# Swapping side chains on a nanobody against a ginger dirigent protein

The surface this nanobody covered on the dirigent protein of Zingiber officinale was a stretch of beta strands edged by loops, where aromatic and aliphatic side chains lay among polar and charged ones. Nothing was assayed: the structures and all effects on binding were predicted by a model.

Target: MAYYCSFKPLLLFLFFLIATTQGIDSITTHLHFFLHENYNSPNATSITVINSTTSNPGDFGSIGIFDDEIREGSSVDSKLIGRAQGIAPGVSLRQTTWLVLLNFVFTEGEYNGSSLTVVGRATLEGTSERSIIGGTGKFRMARGYTINTFLIRGGPAVHLIAEYDAYIVH

Starting nanobody: QVQLQESGGGLVQPGGSLRLSCAASGSISSFRIIGWYRQVPGKERELVATILWYGQAAFADSARGRFTISRGNAKNTVYLQMNNLKPEDTAVYYCWSIENTPDGTQTWGQGTQVTVSS

Numbering is sequential along each chain, not an antibody scheme. Each round made its swaps on the incumbent, the best binder so far.

## Round 1: P102S

Pro102, in CDR3, hydrogen-bonded through its backbone to target Ser41. Seemingly, the P102S variant's predicted affinity was about the same as the incumbent's, so proline stayed. Serine kept the bond, which presumably needed no particular side chain.

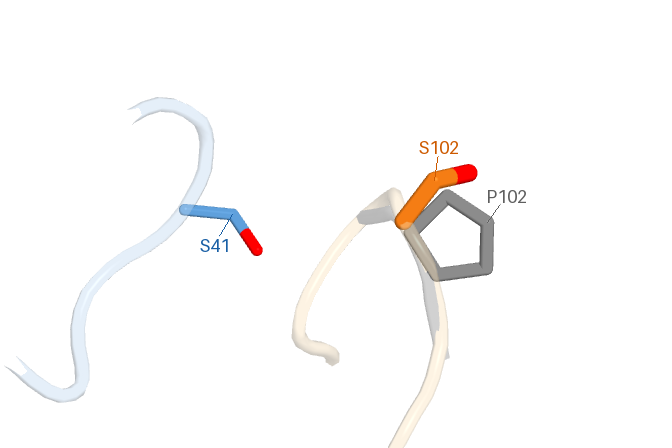
P102S beside target Ser41, with the old side chain gray, the new one orange and target residues blue. Throughout, dashed lines are the polar contacts of just the one model drawn; the text counts only contacts that most of the models share.

## Round 2: Q56L

Gln56, in CDR2, hydrogen-bonded to target Ser128, Arg130 and Asn148, paired backbones with Thr123 and leaned on Phe150. Predicted affinity following Q56L decreased sharply, and the swap was dropped. Leucine touched target Leu124 and Phe150, but the hydrogen bonds vanished and the binder shifted. A hydrocarbon side chain probably could not satisfy this polar patch.

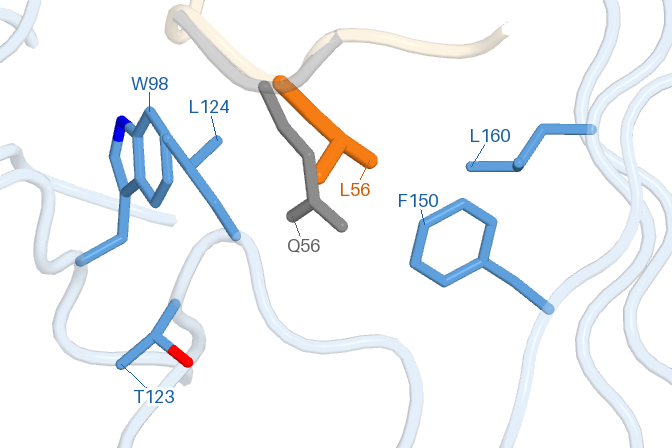
Q56L, the old binder overlaid on the new pose, with target Thr123, Leu124 and Phe150.

## Round 3: I28R

Ile28, in CDR1, had no lasting contact with the target. As for I28R, the modelled binder ended up binding about as well as before, and isoleucine stayed. Arginine found no steady partner either, and a new hydrogen bond from binder Ser30 to target Asn51 brought no evident benefit.

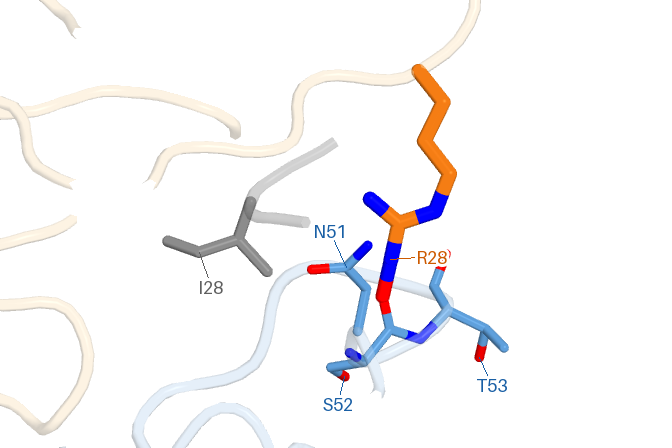
I28R, the old binder overlaid on the new pose, near target Asn51, Ser52 and Thr53.

## Round 4: Y54F/N100Y/G104E

Tyr54, in CDR2, hydrogen-bonded to target Glu37 and lay against Trp98 and Phe150. In CDR3, Asn100 bonded to the backbone of target Thr48, and Gly104's backbone to target Ser41. Once Y54F/N100Y/G104E was introduced, the predicted interaction weakened greatly, and the set was discarded. The variant could not be placed reliably. Removing the hydroxyl that served Glu37 may have hurt, but so may the added bulk in CDR3.

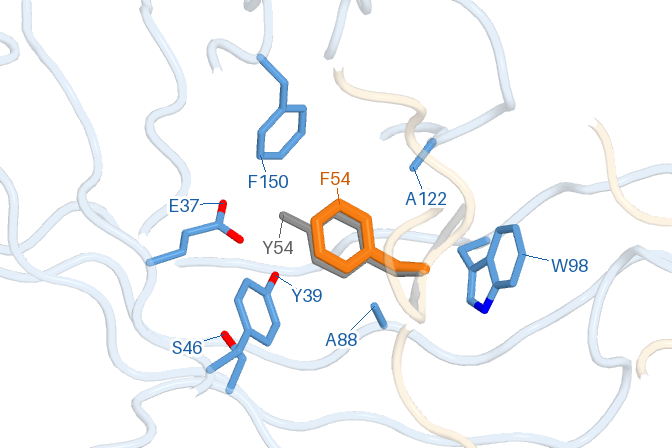
Y54F among target Glu37, Tyr39, Trp98 and Phe150.

## Round 5: P102A

Binder Pro102 still offered target Ser41 only a backbone bond. The P102A variant's computed affinity seemed level with the incumbent's, and the swap was not kept. The bond survived, suggesting that the proline ring was dispensable.

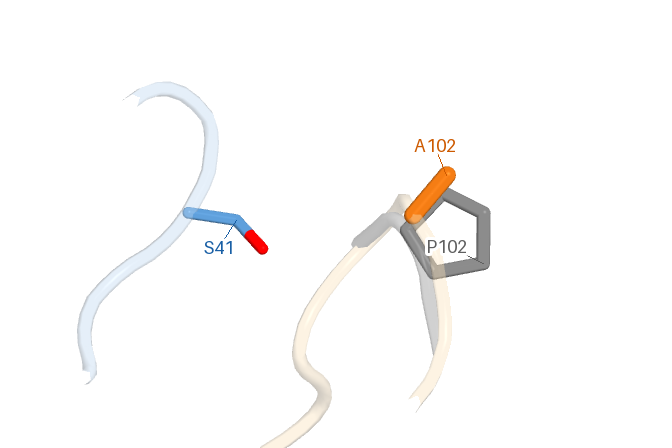
P102A beside target Ser41.

## Round 6: L52T

Leu52, in CDR2, rested on target Tyr39, Phe150 and Leu160. Predicted affinity following L52T increased, and this variant became the incumbent.

The smaller threonine touched only Tyr39. Binder Tyr54 gained contact with target Phe66, and binder Ala58 with target Leu160, while binder Gln56 lost its bonds to Thr123, Arg130 and Asn148. Removing leucine may have let the loop settle differently, though these mixed changes did not clearly explain the gain.

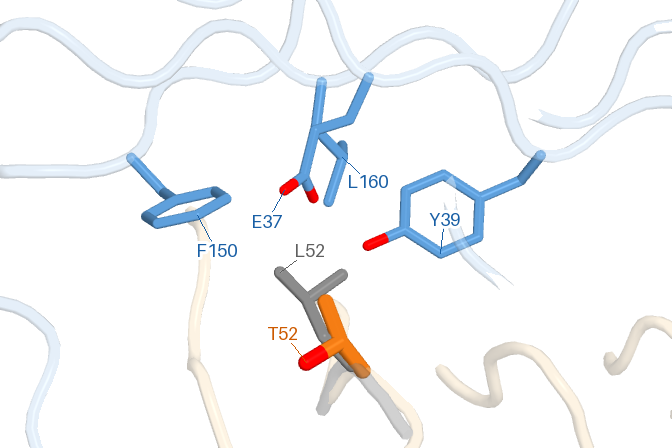
L52T with target Glu37, Tyr39, Phe150 and Leu160.

## Round 7: R32K

Arg32, in CDR1, hydrogen-bonded to the target's Tyr39 backbone and Ser41, and lay along Tyr39, Ala44 and Ile47. With R32K, the binder ended up binding worse in the model, so arginine stayed. Lysine kept the Ser41 bond but lost the backbone bond and the Ala44 contact. Charge alone apparently could not replace arginine's flat guanidinium group, which can donate hydrogen bonds in several directions.

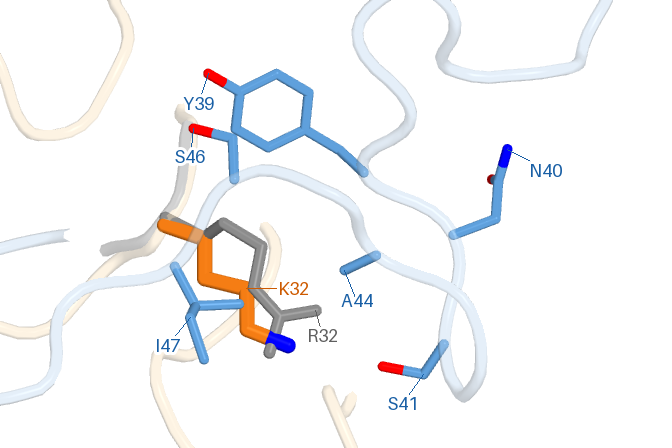
R32K with target Tyr39, Ser41, Ala44 and Ile47.

## Round 8: Q56E

Binder Gln56 now bonded to target Ser128 and the Glu125 backbone, and still touched Phe150. Once Q56E was introduced, the predicted interaction strengthened, and the swap was carried forward with L52T.

Glutamate kept the Ser128 and Phe150 contacts, reached target Ala122 and formed a salt bridge with target Arg130. The likely benefit was a complementary charge on a side chain of nearly unchanged shape, which also fitted leucine's poor showing here.

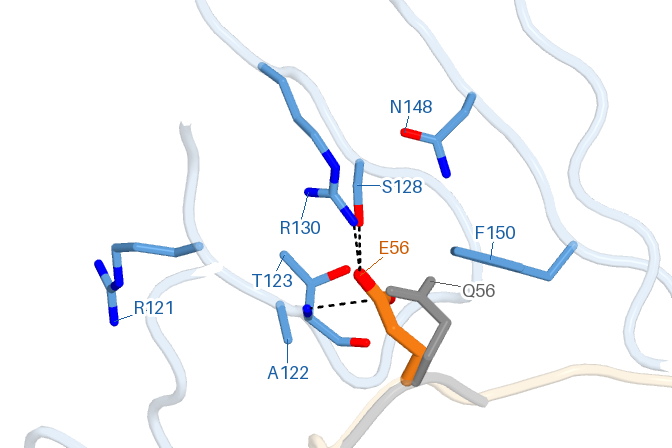
Q56E with target Ala122, Ser128, Arg130 and Phe150.

## Round 9: A58E

Ala58, in CDR2, nestled against target Phe150, Ile152 and Leu160. The A58E variant's predicted affinity was far lower than the incumbent's, and alanine stayed. No dependable binding geometry emerged. A larger, charged group probably could neither fit this hydrophobic patch nor make up for the water it would shed there.

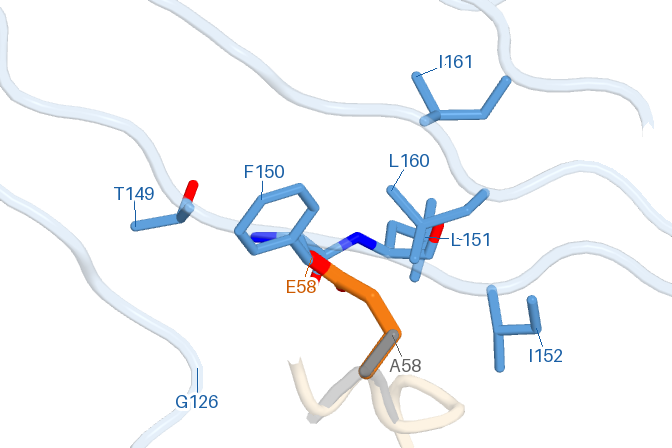
A58E overlaid on the earlier pose, with target Phe150, Ile152 and Leu160.

## Round 10: S30P/I33K/Y54L

On the binder, Ser30 had no stable partner, Ile33 touched target Tyr39, and Tyr54 bonded to target Glu37 beside Phe66 and Trp98. Computed affinity following S30P/I33K/Y54L fell steeply, and the incumbent stood. The model settled on no convincing complex. Losing the tyrosine, putting a charge at a hydrophobic contact or constraining CDR1 with proline could each have been responsible.

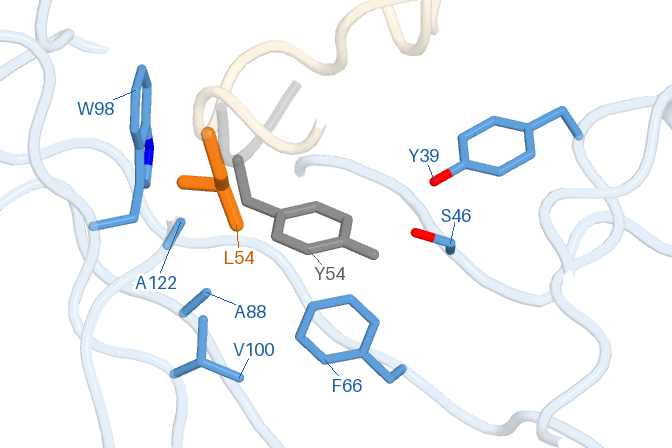
Y54L overlaid on the earlier pose, with target Phe66, Ala88 and Trp98.

## Round 11: P102D

Binder Pro102 retained its backbone bond to target Ser41. As for P102D, the binder was predicted to bind about as well as before, and proline remained. Aspartate made the same bond, its charge presumably staying clear of the interface.

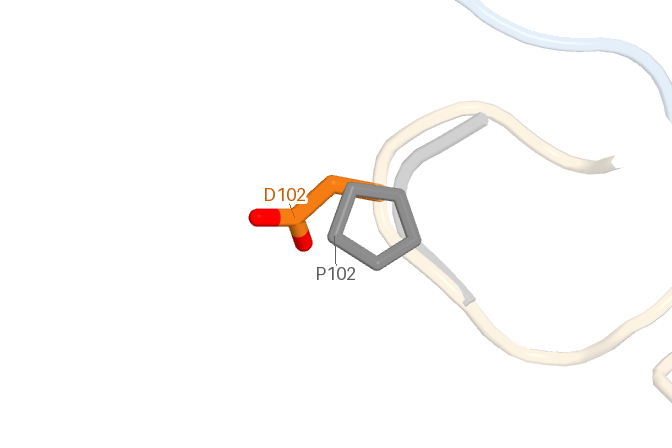
P102D, with no target residue close enough to be drawn.

## Round 12: G104S

Binder Gly104 also reached target Ser41 through its backbone. Once G104S was introduced, the modelled interaction persisted at about the same strength, and the swap was left out. Serine touched target Asn40 and bonded to the Ser41 backbone. Losses elsewhere, including binder Thr52's contact with target Tyr39, may have offset this.

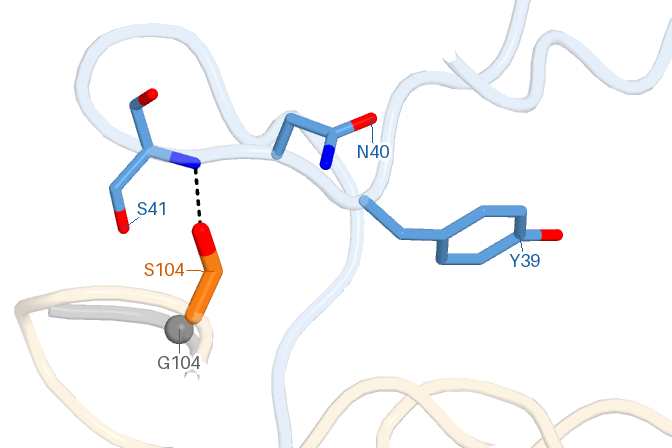
G104S with target Tyr39, Asn40 and Ser41.

## Round 13: Y54W/I98Y/P102S

Binder Tyr54 sat among target Glu37, Phe66 and Trp98, while in CDR3 Ile98 touched target Tyr39 and Pro102 bonded to target Ser41. The Y54W/I98Y/P102S variant's expected affinity was much lower, and it was rejected. Its placement was too uncertain to read contacts from. Because P102S alone had been neutral on the starting design, crowding by one or both new aromatic side chains seemed the likelier cause.

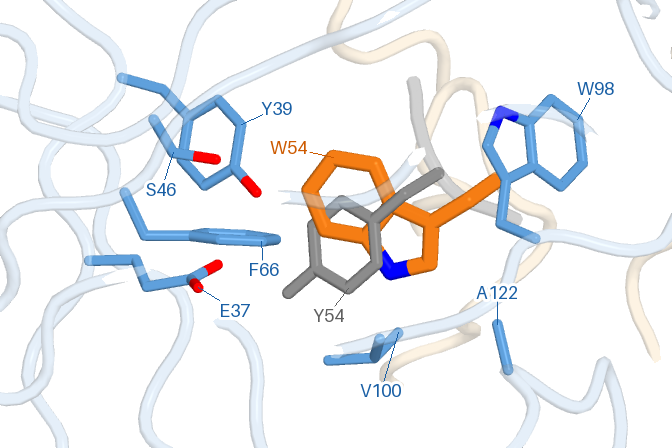
Y54W overlaid on the earlier pose, with target Glu37, Phe66 and Trp98.

## Round 14: R32Y

Binder Arg32 still held target Tyr39 and Ser41 by hydrogen bonds, alongside Ala44 and Ile47. Predicted affinity following R32Y decreased heavily, so arginine was retained. Tyrosine touched only target Thr48, and binder Asn100 and Gly104 lost their hydrogen bonds too. The rigid ring apparently could not reproduce arginine's grip, which may also have helped position CDR3.

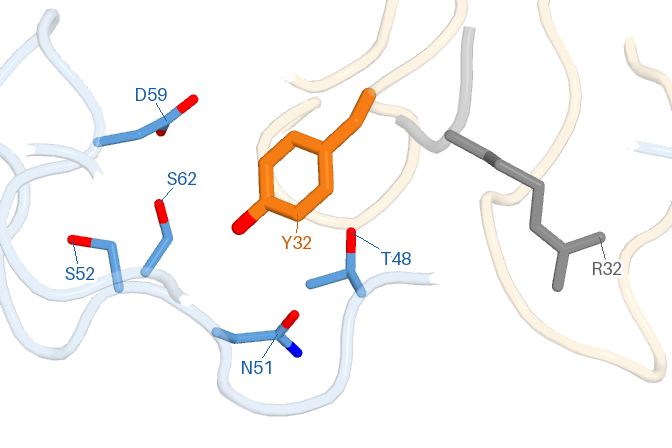
R32Y, the old binder overlaid on the new pose, with target Thr48, Asn51 and Asp59.

## Round 15: T52M/A57I/N100S

On the binder, Thr52 touched target Tyr39, Ala57 only grazed target Leu124, Gly126 and Phe150, and Asn100 bonded to the target's Thr48 backbone. With T52M/A57I/N100S, the binder ended up binding better in the prediction and became the incumbent.

Met52 spanned target Tyr39, Phe150 and Leu160, Ile57 lay along the target loop from Leu124 to Gly126, and Ser100 hydrogen-bonded to target Asn51. The backbones of binder Trp53 and Gly55 gained bonds to target Trp98 and Leu124, respectively. Flexible methionine may have fitted more easily than the original branched leucine, and isoleucine may have filled a gap, but no swap was tested alone.

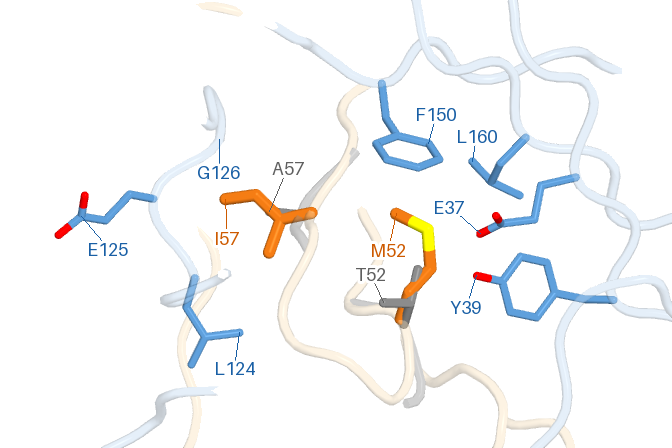
T52M and A57I with target Tyr39, Leu124, Glu125, Gly126, Phe150 and Leu160.

## Round 16: G55V

Gly55, in CDR2, paired backbone to backbone with target Leu124. Once G55V was introduced, the predicted interaction weakened severely, and glycine stayed. The binder sat differently, and valine made no consistent contact. The loop probably needed glycine's small size or its unusual backbone angles.

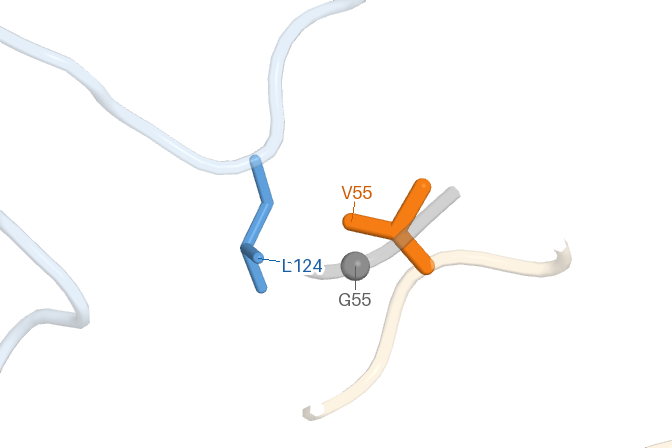
G55V, the old binder overlaid on the new pose, with target Leu124.

## The resulting design

The best design was the round 15 variant, carrying L52M/Q56E/A57I/N100S relative to the start. It was predicted to bind far better than the starting nanobody, and its interface was modelled with confidence.

Final nanobody: QVQLQESGGGLVQPGGSLRLSCAASGSISSFRIIGWYRQVPGKERELVATIMWYGEIAFADSARGRFTISRGNAKNTVYLQMNNLKPEDTAVYYCWSIESTPDGTQTWGQGTQVTVSS

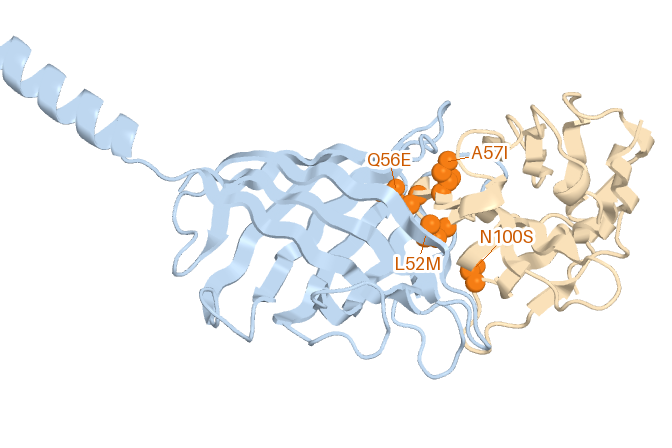
The final complex, with the target pale blue, the binder pale orange and side chains that differ from the start as orange spheres.

## What this target wants

The predictions favored an interface carried by CDR2. Binder Trp53, never varied, lay against target residues including Ile65, Phe66 and Ala88. Binder Tyr54 supplied a ring for target Trp98 and a hydroxyl for Glu37, and every variant lacking it fared badly, though always with other swaps present. Position 55 favored glycine, 56 an acid facing target Arg130, and 58 a small nonpolar side chain. At 52, threonine beat leucine, while methionine did well in company with Ile57 and Ser100.

Outside CDR2, the models favored arginine at binder position 32, bonded to target Tyr39 and Ser41, over lysine and especially tyrosine. Single swaps at 28, 102 and 104 made little difference. The predictions argued most clearly against giving up Arg32, adding bulk at 55, putting a hydrophobic residue at 56 or pushing an acid from 58 into the target's hydrophobic patch.